Interviewer: The surface this nanobody covers lies on an ARMC9 CTLH-like domain-containing protein from Mesangiospermae, possibly a single domain of it.

The target is: MVLITTFSKLEVSILRYYIVQAVQFGRKDKLTEFFGIYGNDLLQSGQDWTPWFAIPYLKNPSLDPQFRVYFSREWFDALHLSFRNFLSEIFNGTHILQQKLCLMF

The starting nanobody is: EVQLVESGGGLVQPGGSLRLSCAASGGTIGPGMVGWFRQAPGKEREFVAAIVTRSGGAAYADSVKGRFTISADNSKNTAYLQMNSLKPEDTAVYYCAKPSSSDGDDWGQGTLVTVSS

The two are predicted to dock like this:
Amino acid sequence: MVLITTFSKLEVSILRYYIVQAVQFGRKDKLTEFFGIYGNDLLQSGQDWTPWFAIPYLKNPSLDPQFRVYFSREWFDALHLSFRNFLSEIFNGTHILQQKLCLMF
Amino acid sequence: EVQLVESGGGLVQPGGSLRLSCAASGGTIGPGMVGWFRQAPGKEREFVAAIVTRSGGAAYADSVKGRFTISADNSKNTAYLQMNSLKPEDTAVYYCAKPSSSDGDDWGQGTLVTVSS
Repeated sequence: MVLITTFSKLEVSILRYYIVQAVQFGRKDKLTEFFGIYGNDLLQSGQDWTPWFAIPYLKNPSLDPQFRVYFSREWFDALHLSFRNFLSEIFNGTHILQQKLCLMF
Repeated sequence: EVQLVESGGGLVQPGGSLRLSCAASGGTIGPGMVGWFRQAPGKEREFVAAIVTRSGGAAYADSVKGRFTISADNSKNTAYLQMNSLKPEDTAVYYCAKPSSSDGDDWGQGTLVTVSS
């Protein structure tokens, strides 16, 4: 239960990072494409994606109270560390599933 | 470019229903997303609902979830917002838009919904 929840959080965070990067580089075309392709899957995932569907319409999501945390260095550093640790477990040991259950996407 | 025109607003009593329409001209309403937003007097424009027109997947603001339903009819080139169980706080000018129009301030005239006794 806990390990599955941890994996879901990492996946959600990586997808949110993609959206944030598209915003920061002014790529509204990538935002439209992302939601056009993945929107149904996001809505069915059981994660709270509803507020994120408004991001393509916002002029400056980094100032919106709902989203400003995802533009912070602290949030990125935490994600970067979590992702590095996940990759380290995968590449350094084929048995990280016994500890973290993170190989199944 | 595709132009979106809102209609269907009006005066309705609390608990009543309205259906708003978002008709596309100069192009098709698909592909991508169509969203509804609203702006009450003295407030910022806020998200209400969005639909992925190809698949029909829809997202709703918490304040309208369970009461409002967004849909799209590609054969009629129109998106709809069915609003049920209306409350006075739903009073606003309602706008529909596509994300591609967000590069500028491409909001239309909107359609006024007034919920009052």

What does that surface offer?

Designer: It is mostly helical, with aromatic Phe35, Phe53 and Tyr57 alongside tiny Gly36 and Gly39 and polar Lys28 and Asn40. The binder's Met33 lies against the phenylalanines, its CDR2 reaches Gly36 and Asn40, and its CDR3 and framework meet Tyr57. Numbering runs sequentially along each chain, and swaps are always in the binder. All structures and binding effects here are computed, not measured.

Interviewer: Do Gly35Gln in CDR1 and Ser55Leu in CDR2 bring stronger binding than the start?

Designer: No, predicted binding weakens. The binder's Gly35 backbone had hydrogen-bonded to target Tyr57, and its Ser55 to target Asn40. Leucine lacks serine's hydroxyl and glutamine needs more room than glycine, but without a reliable pose the cause is uncertain.

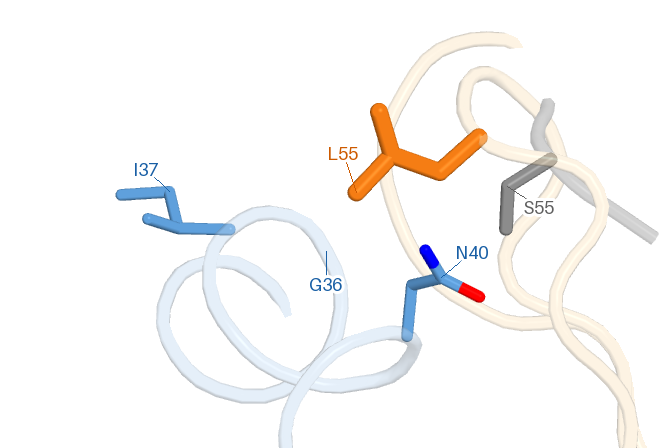
Ser55Leu near target Gly36 and Asn40, with the old side chain gray, the new one orange and target residues blue. These views use one predicted model apiece and draw its polar contacts as dashes; the text goes by what most predictions agree on, which may be fewer bonds.

Interviewer: Do Val52Thr in CDR2 and Ala97Gly in CDR3 strengthen or weaken binding?

Designer: Neither; predicted binding stays about the same. Threonine, shaped much like valine, trades target Gly36 for Phe35 and Phe53. Binder Gly97 keeps the backbone hydrogen bond to target Tyr57 but loses the packing, while binder Trp107 now meets that ring. These changes may cancel, and the start remains the current lead.

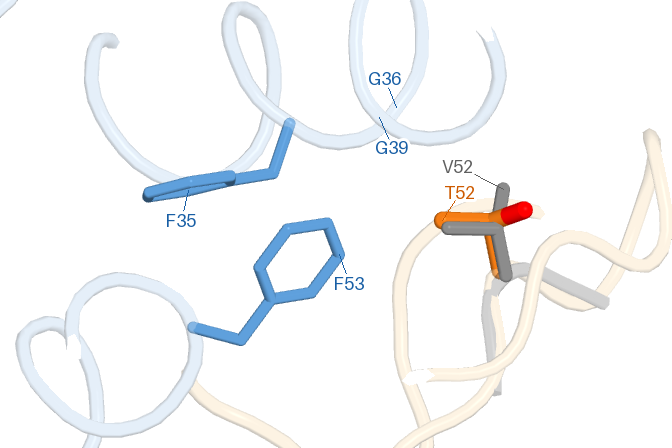
Val52Thr beside target Phe35, Gly36 and Phe53.

Interviewer: Is Val52Asn with Pro99Tyr, in CDR3, a neutral change?

Designer: No, it's predicted to be detrimental. The valine had rested on target Gly36, and the proline on Pro56 and Tyr57. A polar amide and a bulky ring may suit those places poorly, though the model cannot place this design with confidence.

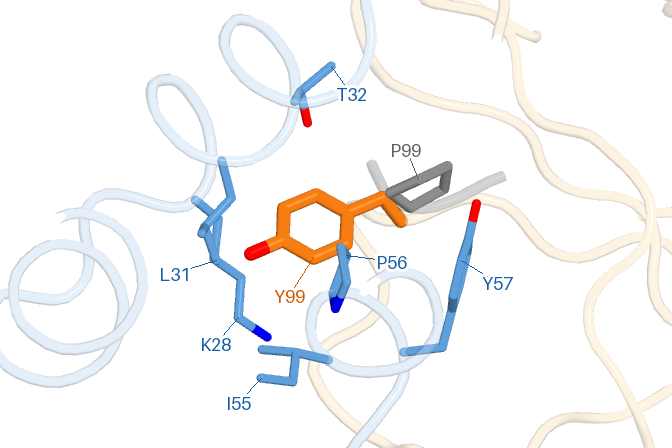
Pro99Tyr near target Lys28, Pro56 and Tyr57.

Interviewer: Do Gly57Val in CDR2 and Asp103Leu in CDR3 make a better binder?

Designer: Yes, a far better one by prediction, and it becomes the current lead. Where the glycine made a backbone hydrogen bond to target Asn40, valine lies against Gly36, Gly39, Asn40 and Phase-matched Phe53. Helical glycines leave a hollow that a branched side chain can plausibly fill. The aspartate only grazed target Lys28, whereas leucine meets Tyr57 and Lys59. Binder Ser55 also settles onto target Gly36. Either swap could contribute.

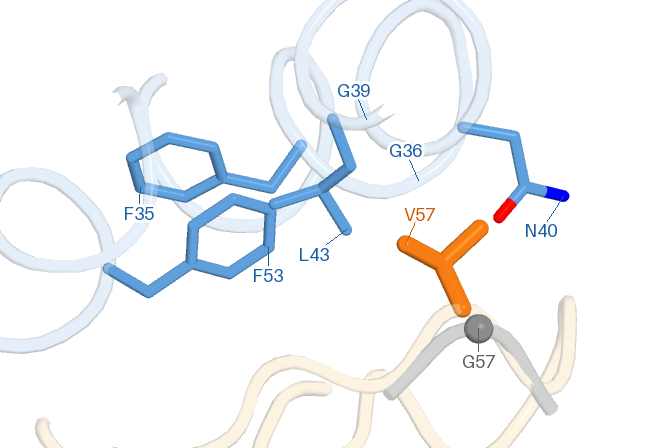
Gly57Val near target Gly36, Gly39, Asn40 and Phe53, with the old binder laid onto the new pose.

Interviewer: Do Gly32Lys in CDR1 and Ala58Val in CDR2 bind more strongly than the current lead?

Designer: No, predicted binding roughly matches it, so neither is kept. Before and after, these positions only brush target Thr32 and Leu43, respectively. Elsewhere, binder Ser100 gains a backbone hydrogen bond to target Pro56, binder Ala97 loses its own to Tyr57, and binder Asp62 no longer sits near the like-charged target Asp48.

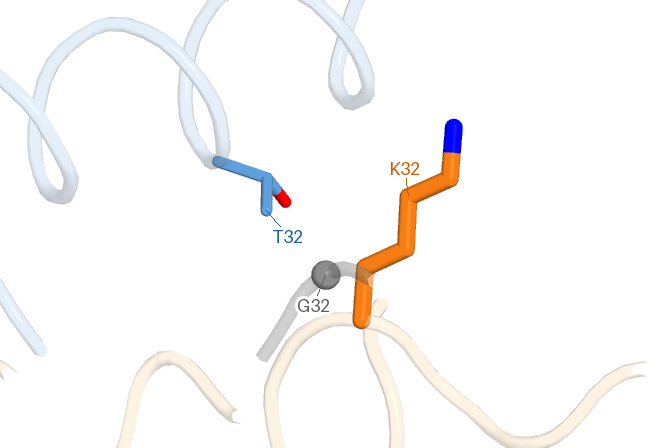
Gly32Lys beside target Thr32.

Interviewer: Which way do Gly35Thr, Ser55His and Pro99Phe move binding?

Designer: They're predicted to weaken it greatly. Threonine packs against target Tyr57 and hydrogen-bonds to it, while histidine stays on Gly36. Phenylalanine adds target Leu31 and moves the backbone hydrogen bond that the current lead's proline makes with Lys28 to Tyr57. However, binder Met33 loses target Phe35, so the added bulk may disturb the surrounding fit.

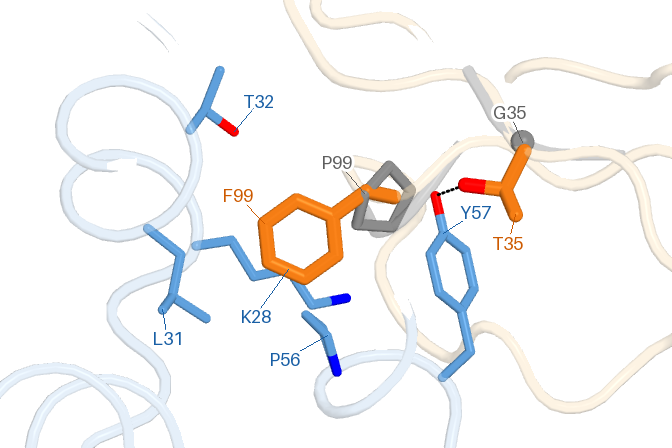
Pro99Phe and Gly35Thr near target Lys28, Leu31, Pro56 and Tyr57.

Interviewer: Is Ala59Val in CDR2, with Pro99Leu, neutral?

Designer: No, it's highly detrimental in the prediction. Valine adds target Thr50 to alanine's Leu43 and Phe53, but binder Val57 loses Phe53, suggesting crowding. Leucine keeps proline's packing on target Lys28, Pro56 and Tyr57, without the hydrogen bond to Lys28. This design cannot separate the two effects.

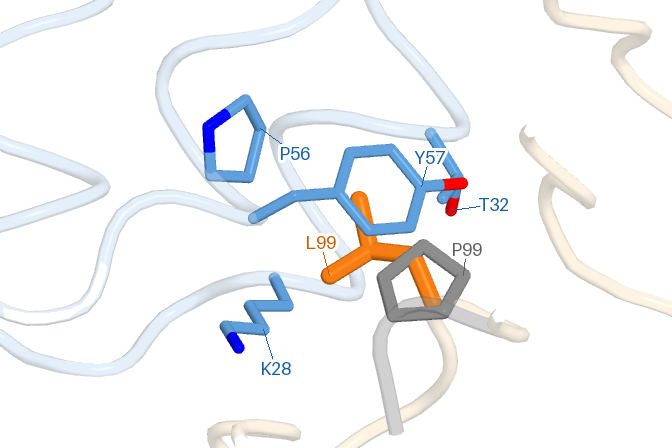
Pro99Leu near target Lys28, Pro56 and Tyr57.

Interviewer: Do Gly35Val and Ala59Glu improve the binder?

Designer: No, it's expected to be far worse. No dependable pose emerges, so I can only infer why. Glutamate puts a charge where alanine met the target's hydrophobic Leu43 and Phe53, and valine adds bulk where glycine's backbone bonded to Tyr57.

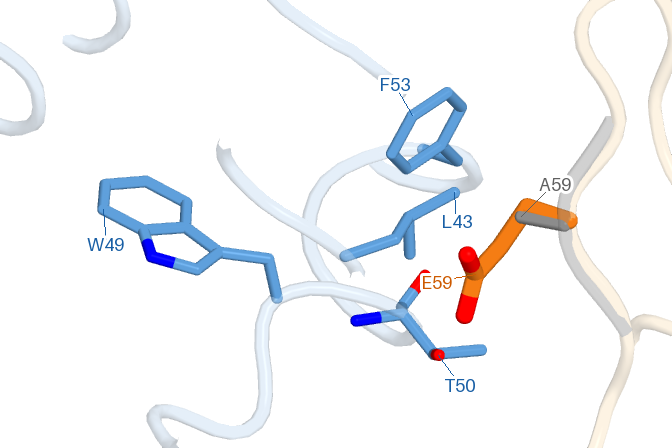
Ala59Glu near target Leu43, Thr50 and Phe53, with the variant laid onto the earlier design's pose.

Interviewer: Does stronger binding come from Val57Ile and Pro99Ile?

Designer: No, computed binding weakens. Binder Ile57 keeps target Gly36, Gly39 and Asn40 but loses Phe53, and binder Ser55 comes off Gly36. Binder Ile99 packs as proline did, minus the hydrogen bond to target Lys28. Even one extra carbon may overfill the hollow, though both swaps are suspects.

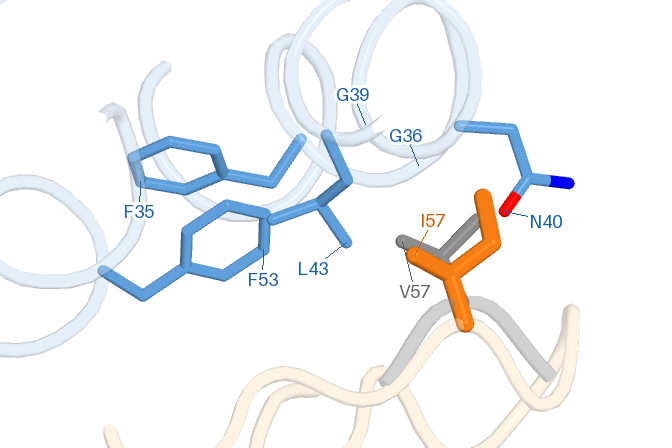
Val57Ile near target Gly36, Gly39, Asn40 and Phe53.

Interviewer: Do Gly35Ile, Ser55Asn and Val57Gly strengthen or weaken binding?

Designer: They're predicted to weaken it sharply, and the pose is uncertain. Glycine removes the side chain that spanned target Gly36 to Phe53, while isoleucine and asparagine enlarge residues that sat by target Tyr57 and Gly36. The design may leave a gap in one place and crowd others.

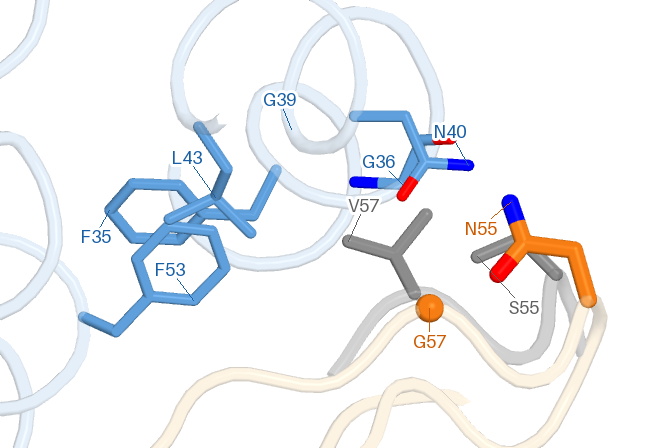
Val57Gly and Ser55Asn near target Gly36, Asn40 and Phe53, with the variant laid onto the earlier design's pose.

Interviewer: Are Val52Ala, Val57Ala and Leu103Asp neutral together?

Designer: No, they're modelled as detrimental. Both alanines lose the valines' contact with target Gly36, and aspartate gives up leucine's packing on Tyr57 and Lys59. Binder Arg54 now touches target Gly36 and binder Ser55 hydrogen-bonds to its backbone, but that apparently cannot replace the lost hydrophobic contact.

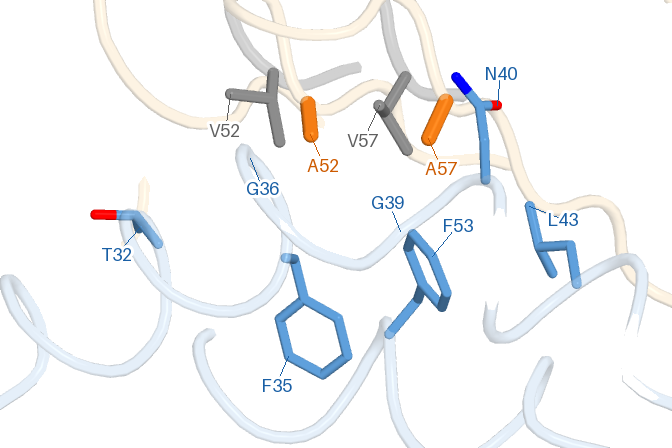
Val57Ala and Val52Ala near target Phe35, Gly36 and Phe53.

Interviewer: Does Ala58Gly with Asp105Gly, in CDR3, make a better binder?

Designer: No, a worse one by prediction. Binder position 58 still just brushes target Leu43, and position 105 goes from skimming Lys59 to skimming Tyr57. Binder Ala97 loses its hydrogen bond, but that also happened in a neutral design. The contacts explain little; perhaps the glycines loosen the loops.

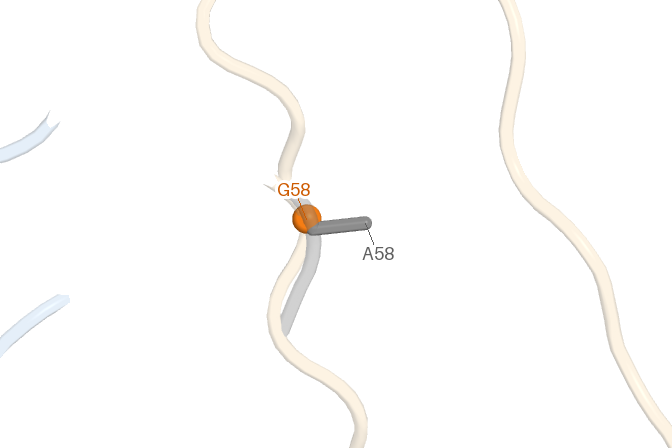
Ala58Gly, with no target residue close enough to be drawn.

Interviewer: Does Ser55Leu with Ser101Asp, in CDR3, give stronger binding?

Designer: No, predicted binding drops. Leucine rests on target Gly36 as serine did. Binder Ser101 was faintly touching target Lys28, yet aspartate makes no lasting contact, despite its opposite charge. These contacts give no clear cause.

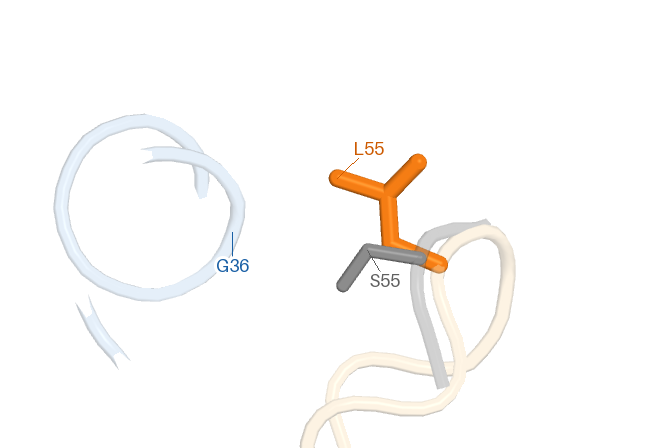
Ser55Leu beside target Gly36.

Interviewer: Do Val57Thr, Pro99Gly and Ser101Val strengthen or weaken binding?

Designer: They're predicted to weaken it a great deal. Threonine retains only target Gly39 from valine's patch, and glycine loses Lys28 and hardly reaches Pro56 or Tyr57. Binder position 101 stays marginal. Thinner packing in both CDR2 and CDR3 is the likely reason.

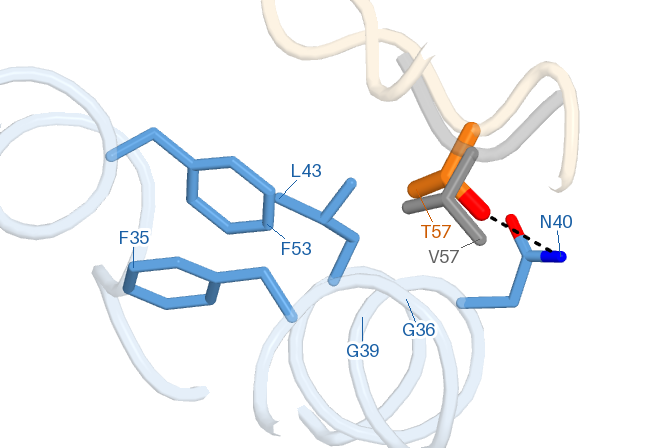
Val57Thr near target Gly36, Gly39, Asn40 and Phe53.

Interviewer: Is the combination of Gly32Ser, Pro99Leu and Leu103Asp neutral?

Designer: No, it's predicted to be beneficial, and all three enter the current lead. Serine, like glycine, only grazes target Thr32. Leucine keeps proline's packing on target Lys28, Pro56 and Tyr57, while the aspartate loses leucine's contacts. Binder Asp105 gains a salt bridge to target Lys28, and Met33 takes over from Ala97 in hydrogen-bonding to target Tyr57.

Pro99Leu and Leu103Asp each appeared in weaker designs, so their companions seem to matter. That casts suspicion on Ala59Val and on shrinking the CDR2 valines.

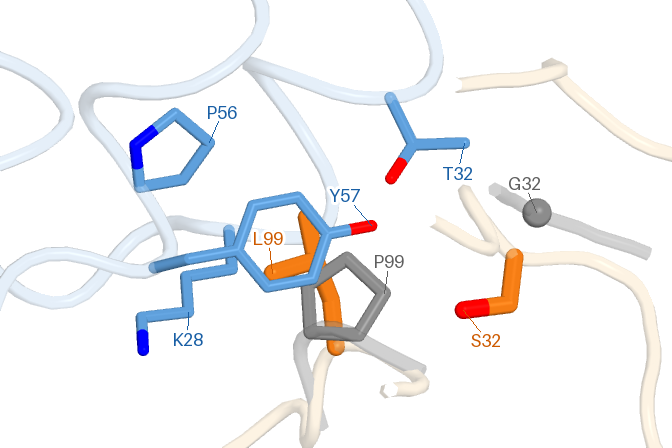
Pro99Leu and Gly32Ser near target Lys28, Thr32, Pro56 and Tyr57.

Interviewer: Do Ser32Asn and Met33Glu, both in CDR1, improve the binder?

Designer: No, it's predicted to be much worse. Binder position 32 stays peripheral by target Thr32. Methionine lay against target Phe35, Phe53 and Tyr57, whereas glutamate keeps only Tyr57 and loses the backbone hydrogen bond. A charge in that aromatic patch is the probable cause.

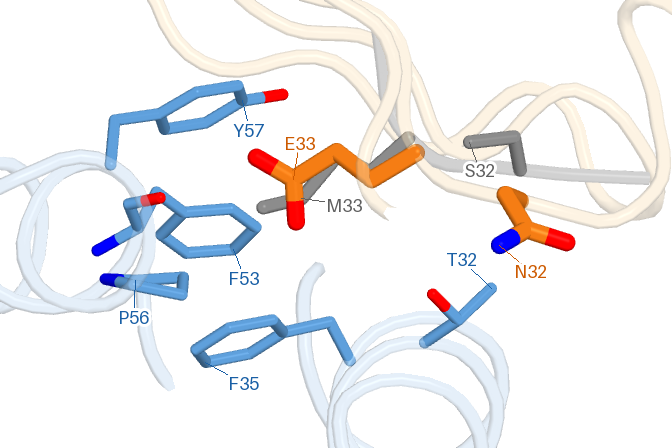
Met33Glu and Ser32Asn near target Thr32, Phe35, Phe53 and Tyr57.

Interviewer: Do Ser101Gly and Asp105Val bring stronger binding than the current lead?

Designer: Yes, stronger binding is predicted, and both are kept. Valine exchanges the salt bridge to target Lys28 for packing on Tyr57, and binder Leu99 also leaves Lys28. Binder position 101 shifts from brushing target Gly26 to brushing Asp29, while neighboring Ser102 gains hydrogen bonds to the backbone of target Gly26, Lys28 and Asp29. Glycine may let the loop settle there, though neither swap is isolated.

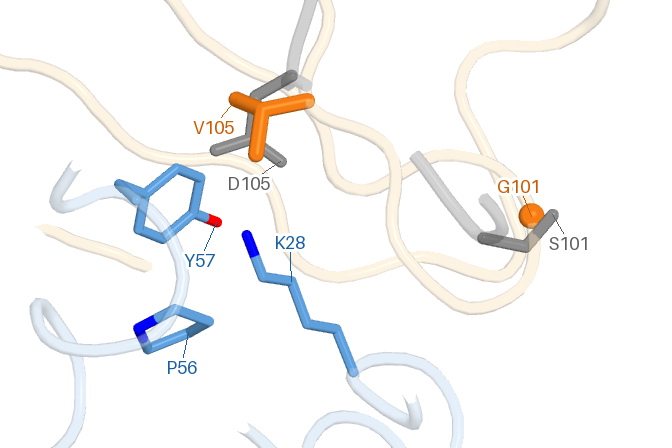
Asp105Val and Ser101Gly near target Lys28, Pro56 and Tyr57.

Interviewer: Which design is best overall?

Designer: That one, carrying Gly32Ser, Gly57Val, Pro99Leu, Ser101Gly and Asp105Val, with binder Asp103 restored. It is predicted to bind far better than the start, with a confidently modelled interface.

Its sequence is: EVQLVESGGGLVQPGGSLRLSCAASGGTIGPSMVGWFRQAPGKEREFVAAIVTRSGVAAYADSVKGRFTISADNSKNTAYLQMNSLKPEDTAVYYCAKLSGSDGVDWGQGTLVTVSS

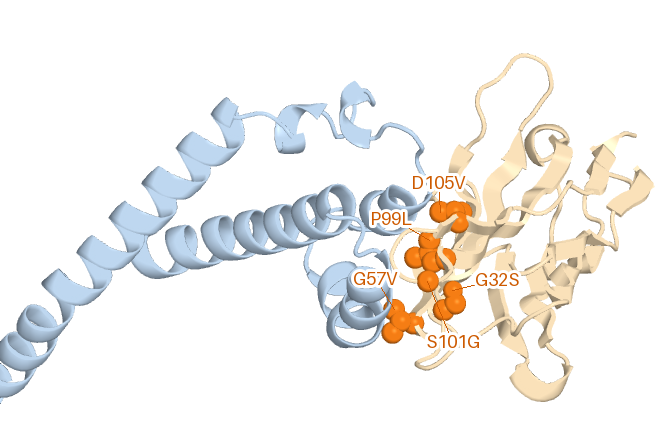
The final complex, with the target pale blue, the binder pale orange and side chains that differ from the start as orange spheres.

Interviewer: What does this target want from a binder?

Designer: The predictions favor well-fitted hydrophobic side chains. Target Tyr57 is a hub, surrounded by binder Met33, Phe37, Ala97, Leu99, Val105 and Trp107, with Met33 also covering target Phe35 and Phe53. The hollow at target Gly36 and Gly39 seems to suit binder Val57, flanked by Val52 and a small Ser55, while binder Ala59 fits against target Leu43 and Phe53. At the edge, binder Ser102 supplies hydrogen bonds to the target's backbone.

On the binder, they favor keeping Gly35 and avoiding charges at 33 and 59, aromatic rings or glycine at 99, and anything larger, smaller or more polar than valine at 57. Since the swaps came in groups, each preference is an inference.